Scientist: A lone lysine on one of the target's helices faces three aspartates of the starting antibody Fv. The target is cellulose synthase operon protein C from Enterobacteriaceae, possibly just one domain of it.

The target sequence is: MLNLARKKPADAEQVYAYGLYMSGNGQDQAALTHLAALPASQWTDNIRELDTRLRSDQVIAQANRLRDGGQETQAIALLKQAARIRAHSLDAG

The starting design is: VH: QVQLQQSGTELMRPGASVKISCKAFGYNFEYYFMNWMKQRPGQGLDWIGYIDPGDGDTTNNRKFKGKATLTVDRSSSTAYMELSSLTSEDSAVYYCARGDLVTLSFDYWGQGTLVTVSA VL: DIVLTQSPTYLAVSLGQRATISCRASESLILNDINNLHWYQQKPGQPPKLLIYRASDLQSGIPARFSGSGSRTDFTLTINPVETDDVATYYCQQALKLPYTFGSGTKLEIK

Predicted structure:
Amino acid sequence: MLNLARKKPADAEQVYAYGLYMSGNGQDQAALTHLAALPASQWTDNIRELDTRLRSDQVIAQANRLRDGGQETQAIALLKQAARIRAHSLDAG
Amino acid sequence: QVQLQQSGTELMRPGASVKISCKAFGYNFEYYFMNWMKQRPGQGLDWIGYIDPGDGDTTNNRKFKGKATLTVDRSSSTAYMELSSLTSEDSAVYYCARGDLVTLSFDYWGQGTLVTVSA
Amino acid sequence: DIVLTQSPTYLAVSLGQRATISCRASESLILNDINNLHWYQQKPGQPPKLLIYRASDLQSGIPARFSGSGSRTDFTLTINPVETDDVATYYCQQALKLPYTFGSGTKLEIK
């Protein structure tokens, strides 16, 4: 298992590959932090898509926890935000 | 950098209304709920409610129903809270704070707006 | 509404020593193995600042001498070692159920 992007995250392709590796190991927040270390001016479409997917997935997971805990109004509000994040994937927020 | 900038101190009379602003910088305003908190001098914090800036939907603490009305202006990335029928019990510092969607913590806060209601 | 009871109300600690602040919830804050409790620091004239989220996770930019522990209903914020910059009031906050609620606060002073 190769960790090249973790050791020298200066190349967008290496940052993306390591982000995918972290995501595949269930380390979504670590992956988001890793992507964010690359200056926004160097972000590729792959990095933006991965960032958007990871952020939306984390919001959906929180919504599911809230629904399971009986907080349906909050869960629905979060799902609207997850959908909004996916629809506006190019924003630097 | 994320920043929330609130409007200045308000000196008000009982029975009046006041509208406090919270302008957001450095992040996508529509992607995070905006929360409001009340803090009276020497007392703890009360959560007033939040607003979804994407569609204007609000969720309010029943303690503030009829007292606080939350709105947004998406074009200026500004949230507002209007306090109606002011009494001395409304004298407090009011904060806006960004709500993290994953943890539901308040990760960035405005500097606060002092509202003083006196006869 | 979920009530959060903090103790002590006032805490005086010598520089370099450990401060321990307690927060007890009127009902369990755990949901799917996540404790929905957050800690904030508030210095006079300033807004609160997030220190710890989900009971034990350190917010970015917060010194490692701050830590959180506990689960379900009993939670602790620990400051070790205490420094002069830590003079503040500390609040816990639950995010399990609406309305979100805060503890009454613990004021930390240096002896």

Colleague: That lysine is K80, in a mostly helical site rich in arginine and glutamine. Every structure and binding outcome here is computed, not measured. Numbering is sequential along each chain. HC and LC mark the antibody's heavy and light chains, and unmarked residues are the target's.

Scientist: In the starting design, LC N32 in CDR-L1 rests against R65, and LC S56 in CDR-L2 has no steady contact. Does the LC N32E+S56N mutant lose affinity?

Colleague: No, it is predicted to gain affinity, and both mutations carry forward. The pose shifts, and LC E32 forms a salt bridge with R65 while lying against A61 and Q62. LC N56 makes no steady contact, so charge pairing is the likelier cause, though this mutant doesn't separate the two.

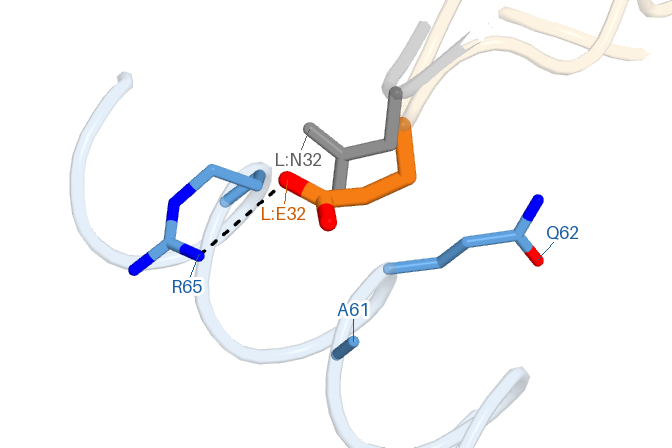
LC N32E beside A61, Q62 and R65, with the old side chain gray, the new one orange and target residues blue. Dashes in these pictures mark polar contacts in a single prediction; the discussion ignores those that don't recur across predictions.

Scientist: LC L96, in CDR-L3, now has a backbone hydrogen bond to Q74. What does LC L96D do to binding?

Colleague: It weakens predicted binding relative to the best design so far. The pose shifts and the hydrogen bond disappears, leaving the aspartate only brushing L66, Q71 and Q74. A charge without a partner may unsettle this loop's placement.

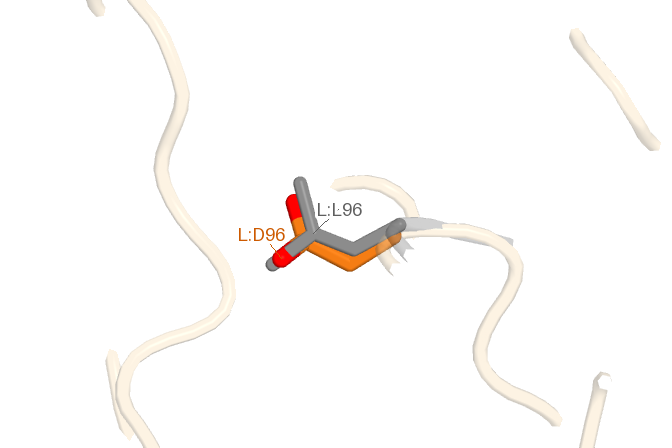
LC L96D, with no target residue near enough to be drawn.

Scientist: HC D52, in CDR-H2, forms salt bridges with K80 and R84. Could HC D52Y weaken the interaction?

Colleague: Yes, it likely weakens it greatly. The tyrosine packs and hydrogen-bonds with Q81 in a shifted pose, but both of the aspartate's salt bridges are gone. A neutral ring seems a poor substitute beside two positive side chains.

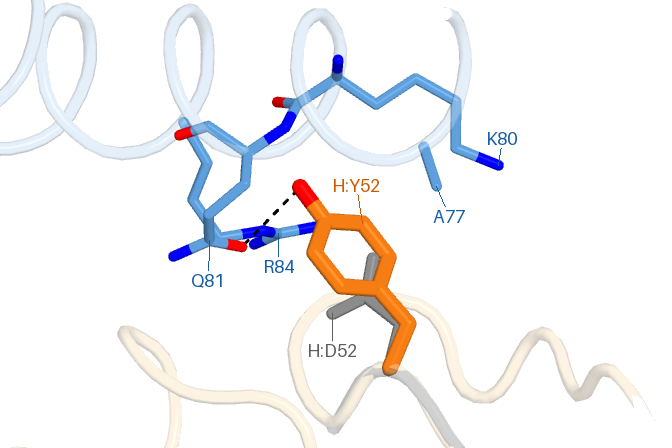
HC D52Y with A77, K80, Q81 and R84.

Scientist: HC V102, in CDR-H3, sits against R55 and I85. Would HC V102T bind better or worse than the best design so far?

Colleague: Better, by prediction, so it is kept. Threonine gives up I85 but stays against R55 and adds a hydrogen bond to it. Since it is about valine's size, the hydroxyl probably explains the gain.

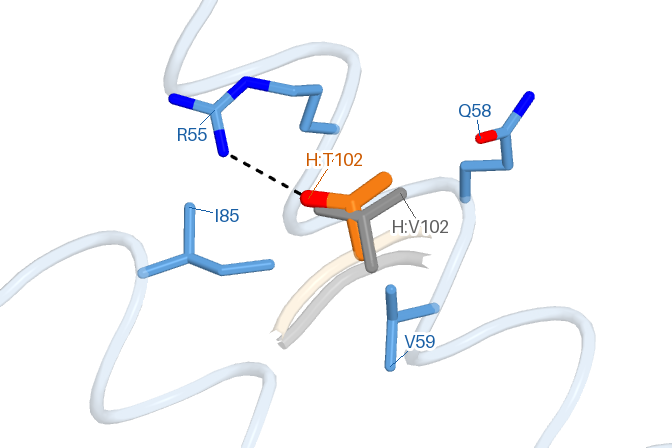
HC V102T with R55, Q58, V59 and I85.

Scientist: In CDR-H2, HC Y50 just grazes A77, and HC T59 grazes T73. Does HC Y50L+T59I bind more tightly?

Colleague: No, predicted binding is weaker. The isoleucine packs against T73, while the leucine has no steady contact. Elsewhere, HC Y31 loses its backbone hydrogen bond to R84, but CDR-H3 gains backbone bonds to Q81. These mixed changes don't clearly explain the decline.

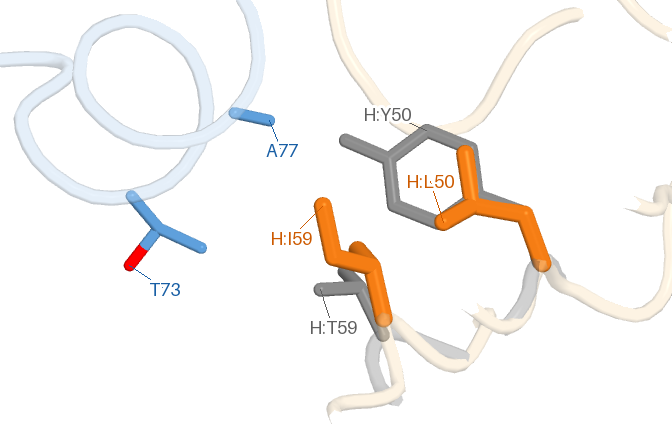
HC Y50L+T59I with T73 and A77.

Scientist: HC T102 hydrogen-bonds to R55. LC L98, in CDR-L3, lies against Q74 and bonds to it through the backbone. Can you tell me whether HC T102W + LC L98H improves or worsens binding?

Colleague: It improves predicted binding, making this the best design so far. The tryptophan packs against R55 and hydrogen-bonds to Q58, while the histidine keeps the leucine's contacts. A broad ring with a hydrogen-bond donor plausibly suits that arginine and glutamine, though either mutation could contribute.

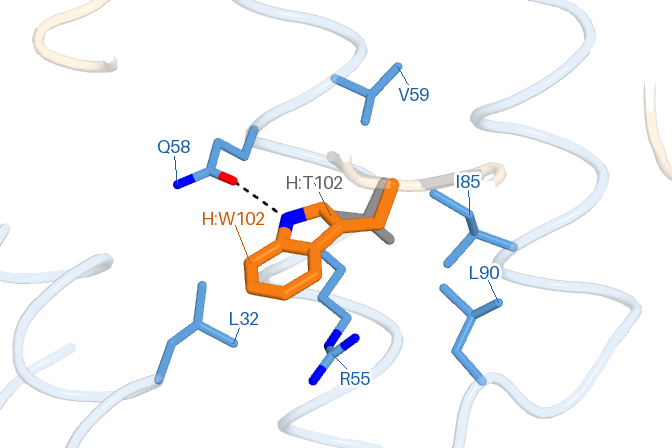
HC T102W with L32, R55, Q58, V59, I85 and L90.

Scientist: LC E32 pairs with R65 and also touches A61 and Q62. Does the LC E32D mutant lose affinity?

Colleague: No, predicted affinity is preserved, and the design keeps its glutamate. The shorter aspartate loses the packing but retains the R65 salt bridge, suggesting that charge matters more here than length.

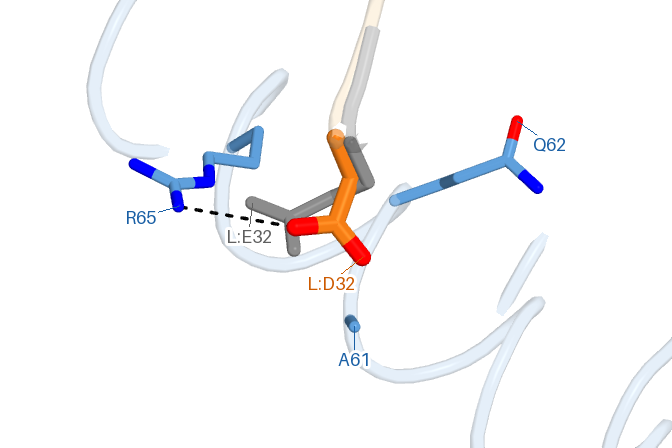
LC E32D with A61, Q62 and R65.

Scientist: HC D52 bridges K80 and R84, and LC E32 bridges R65. What does HC D52N + LC E32N do to binding?

Colleague: It sharply weakens binding in the model. The pose shifts, with HC N52 hydrogen-bonding to Q81, and LC N32 touching R65 and bonding to D68. Neutral amides apparently cannot replace the salt bridges, although the loss can't be apportioned between the two positions.

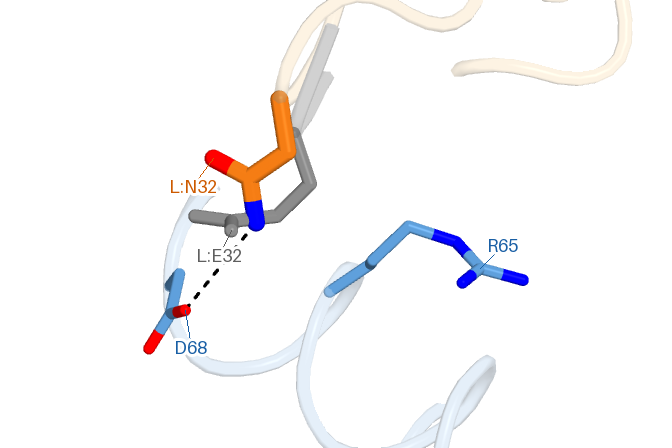
LC E32N with R65 and D68.

Scientist: Starting again from LC E32 and its R65 salt bridge, could LC E32V weaken the interaction?

Colleague: Yes, a large loss is expected. Valine still touches R65 but cannot pair with its charge, and it misses A61 and Q62. Because aspartate also gives up that packing without penalty, the missing charge is the likely cause.

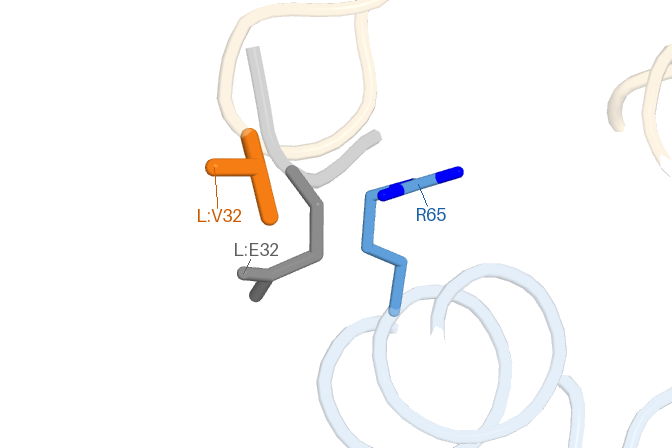
LC E32V beside R65.

Scientist: HC Y31, in CDR-H1, lies against R84, A87 and H88, with a backbone hydrogen bond to R84. HC D57, in CDR-H2, pairs with K80. Would HC Y31Q+D57Y bind better or worse?

Colleague: Far worse, the prediction says. The antibody adopts a different pose, where the glutamine scarcely reaches I76 and the new tyrosine meets R84. Removing an aromatic contact and a salt bridge together may leave too little to hold the earlier arrangement.

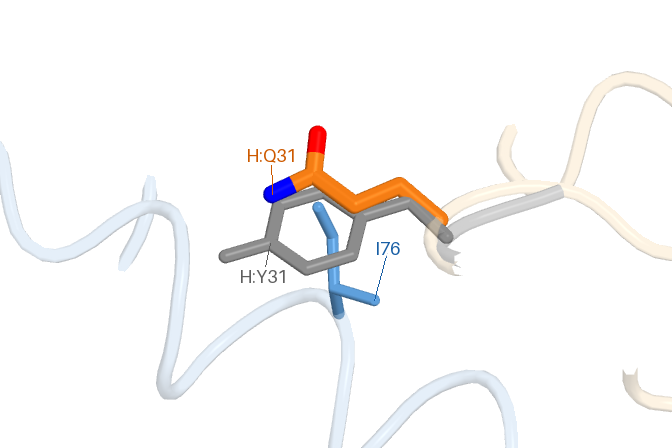
HC Y31Q with I76.

Scientist: HC F33, in CDR-H1, covers A77 and Q81, while HC D57 pairs with K80. Does HC F33N+D57P bind more tightly?

Colleague: No, modelled binding is much weaker. The asparagine hydrogen-bonds to Q81 but leaves A77, and the proline has no steady contact. In the shifted pose, HC D52 also loses K80. Both the missing ring and the disrupted acidic cluster could be responsible.

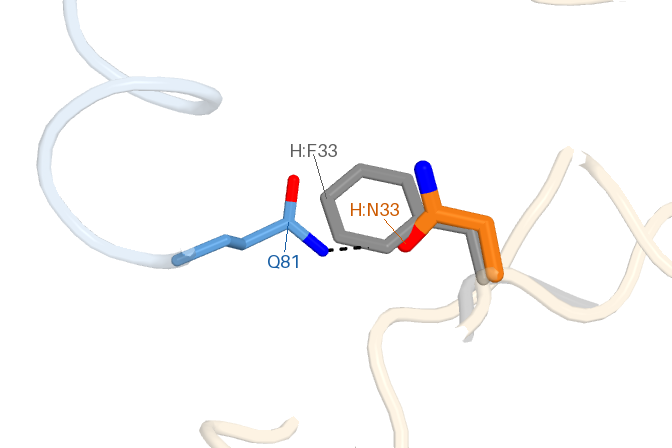
HC F33N with Q81.

Scientist: Take HC Y31, against R84, A87 and H88, and HC D57, paired with K80, once more. Can you tell me whether HC Y31F+D57T improves or worsens binding?

Colleague: It worsens the predicted outcome severely. No reliable pose emerges, so there are no contacts to interpret. All three mutants lacking HC D57 fare badly, which hints that its charge matters, but each carries a second mutation.

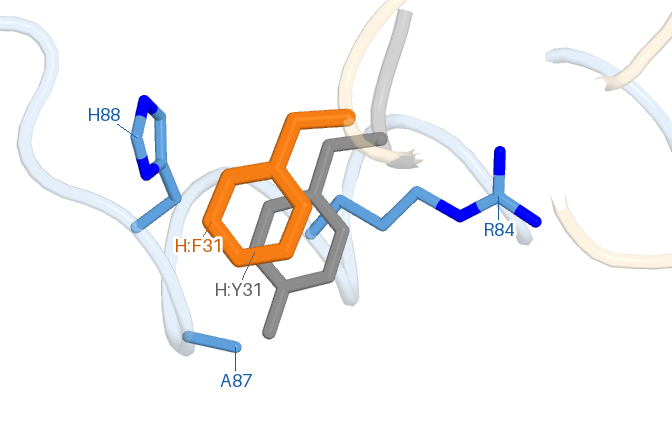
HC Y31F laid onto the earlier design's pose, with R84, A87 and H88.

Scientist: HC L104, in CDR-H3, only brushes L78 and Q81, while LC E32 holds R65. Does the HC L104F + LC E32W mutant lose affinity?

Colleague: Yes, much of the predicted affinity is lost. The antibody docks differently, with the phenylalanine on A83 and R86 and the tryptophan on T52, R53, S56 and R86. Losing the R65 salt bridge could account for this, and the added bulk may contribute.

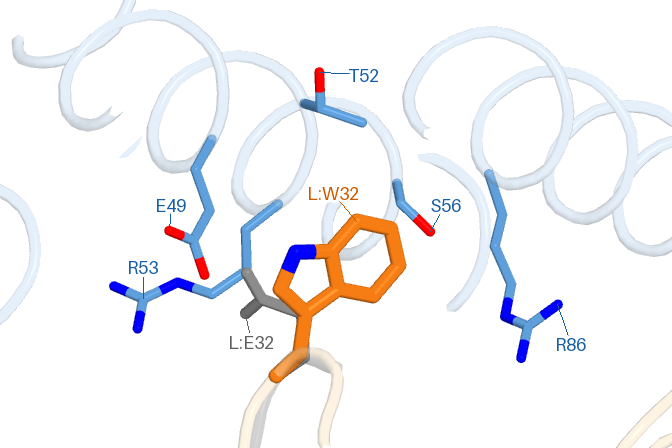
LC E32W with E49, T52, R53, S56 and R86.

Scientist: HC D52 reaches both K80 and R84, and HC L104 lightly touches L78 and Q81. What does HC D52E+L104K do to binding?

Colleague: It weakens computed binding. The glutamate keeps K80 and touches A77 but loses R84, as does HC Y31. The new lysine lies against L78. Aspartate's shorter reach may be what lets it serve both positive residues, though adding lysine near a basic surface could also hurt.

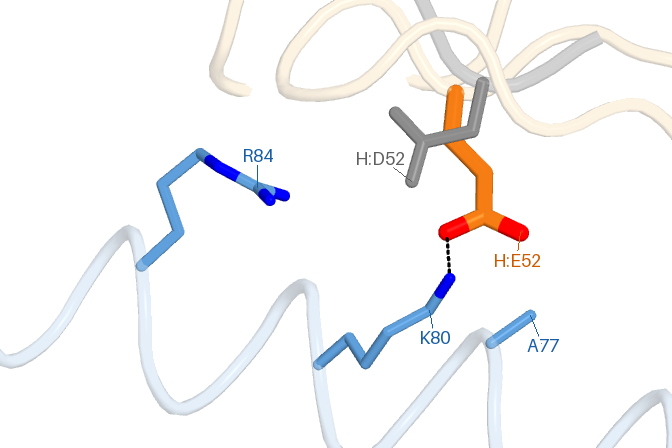
HC D52E with A77, K80 and R84.

Scientist: HC W102 contacts R55 and hydrogen-bonds to Q58, and LC I34, in CDR-L1, also rests on Q58. Could HC W102V + LC I34V weaken the interaction?

Colleague: Yes, it likely weakens it. HC V102 touches R55 and I85 but offers no side-chain hydrogen bond, and LC V34 only skims Q29, Q58 and Q62. Both mutations loosen the hold on Q58, which may explain the loss.

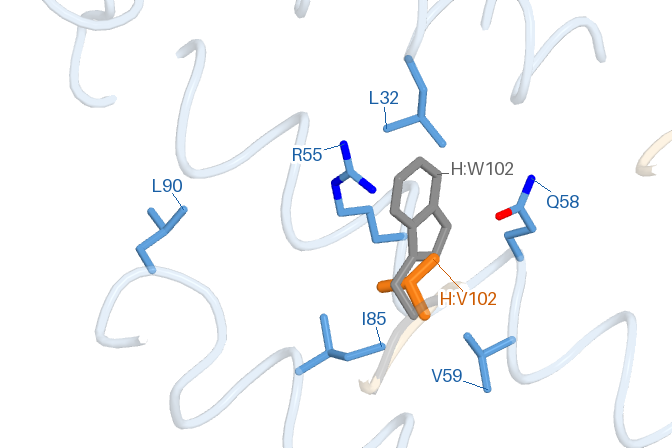
HC W102V with L32, R55, Q58, V59, I85 and L90.

Scientist: In CDR-H1, HC Y32 packs and hydrogen-bonds with H88, and HC F33 covers A77 and Q81. Would HC Y32D+F33R bind better or worse?

Colleague: It is predicted to bind far worse. The aspartate has no steady contact. The arginine keeps A77 and Q81 and adds a hydrogen bond to the A77 backbone, but brings positive charge near K80 and R84. That charge, the lost H88 contact, or both may be at fault.

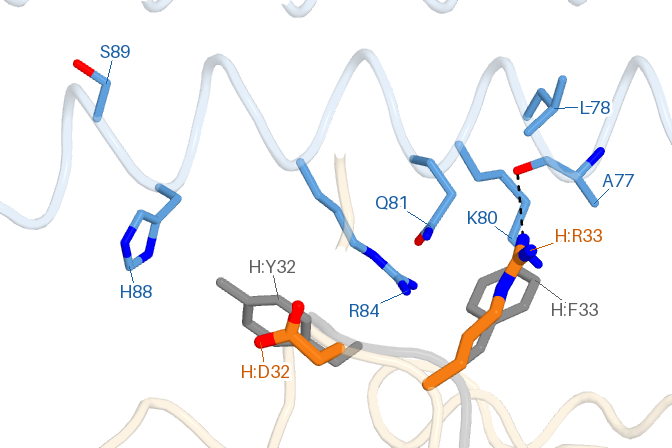
HC Y32D+F33R with A77, L78, K80, Q81, R84, H88 and S89.

Scientist: HC W102 engages R55 and Q58, and LC L96 has its backbone bond to Q74. Does HC W102V + LC L96F bind more tightly than the best design so far?

Colleague: No, binding is expected to be weaker. The phenylalanine preserves the Q74 bond, and LC K97 gains contact with Q71. The valine again touches R55 and I85 without bonding to Q58. Both mutants carrying HC W102V decline, which points toward the tryptophan's loss without isolating it.

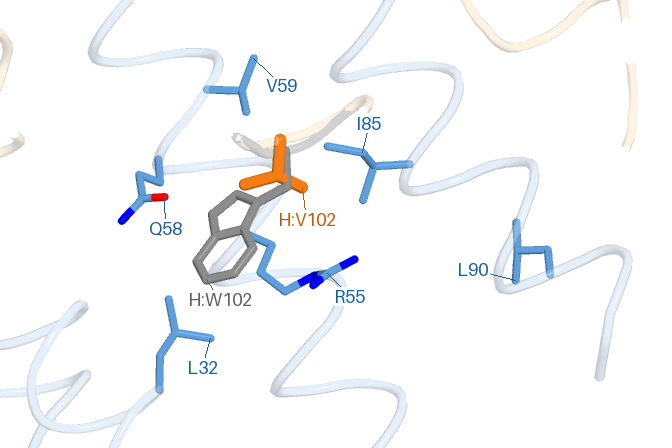
HC W102V among L32, R55, Q58, V59, I85 and L90.

Scientist: Which design comes out best overall?

Colleague: The one carrying HC V102W and LC N32E+S56N+L98H relative to the start. Its predicted binding is far better than the starting design's, and its modelled interface is confident.

Its sequence is: VH: QVQLQQSGTELMRPGASVKISCKAFGYNFEYYFMNWMKQRPGQGLDWIGYIDPGDGDTTNNRKFKGKATLTVDRSSSTAYMELSSLTSEDSAVYYCARGDLWTLSFDYWGQGTLVTVSA VL: DIVLTQSPTYLAVSLGQRATISCRASESLILEDINNLHWYQQKPGQPPKLLIYRANDLQSGIPARFSGSGSRTDFTLTINPVETDDVATYYCQQALKHPYTFGSGTKLEIK

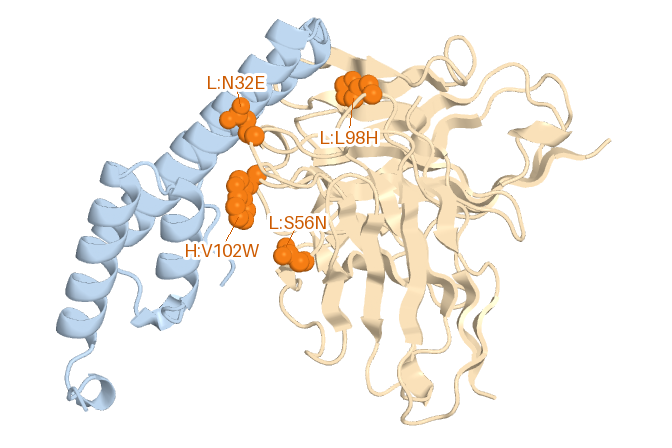
The whole final complex, with the target pale blue, the binder pale orange and the side chains that differ from the start as orange spheres.

Scientist: So what does this target want from a binder?

Colleague: The predictions favor acids facing its positive residues. LC position 32 takes glutamate or aspartate against R65. HC position 52 does best with aspartate, bridging K80 and R84, while HC D55 and HC D57 complete the cluster around K80.

They also favor aromatic side chains along the target's helices: HC Y31 on R84, A87 and H88, HC Y32 on H88, and HC F33 on A77 and Q81, though that evidence comes from paired mutations. HC position 102 prefers a side chain that can touch R55 and form a hydrogen bond, with tryptophan in the best design. HC L101 and LC L31 and I34 add nonpolar packing, and the backbone at LC positions 96 and 98 holds Q74.

The predictions argue against neutralizing the acids at HC 52 and LC 32, placing aspartate at LC 96, or trading the CDR-H1 rings for polar or charged side chains. On this site, a new hydrogen bond or packing contact is not expected to make up for losing those salt bridges.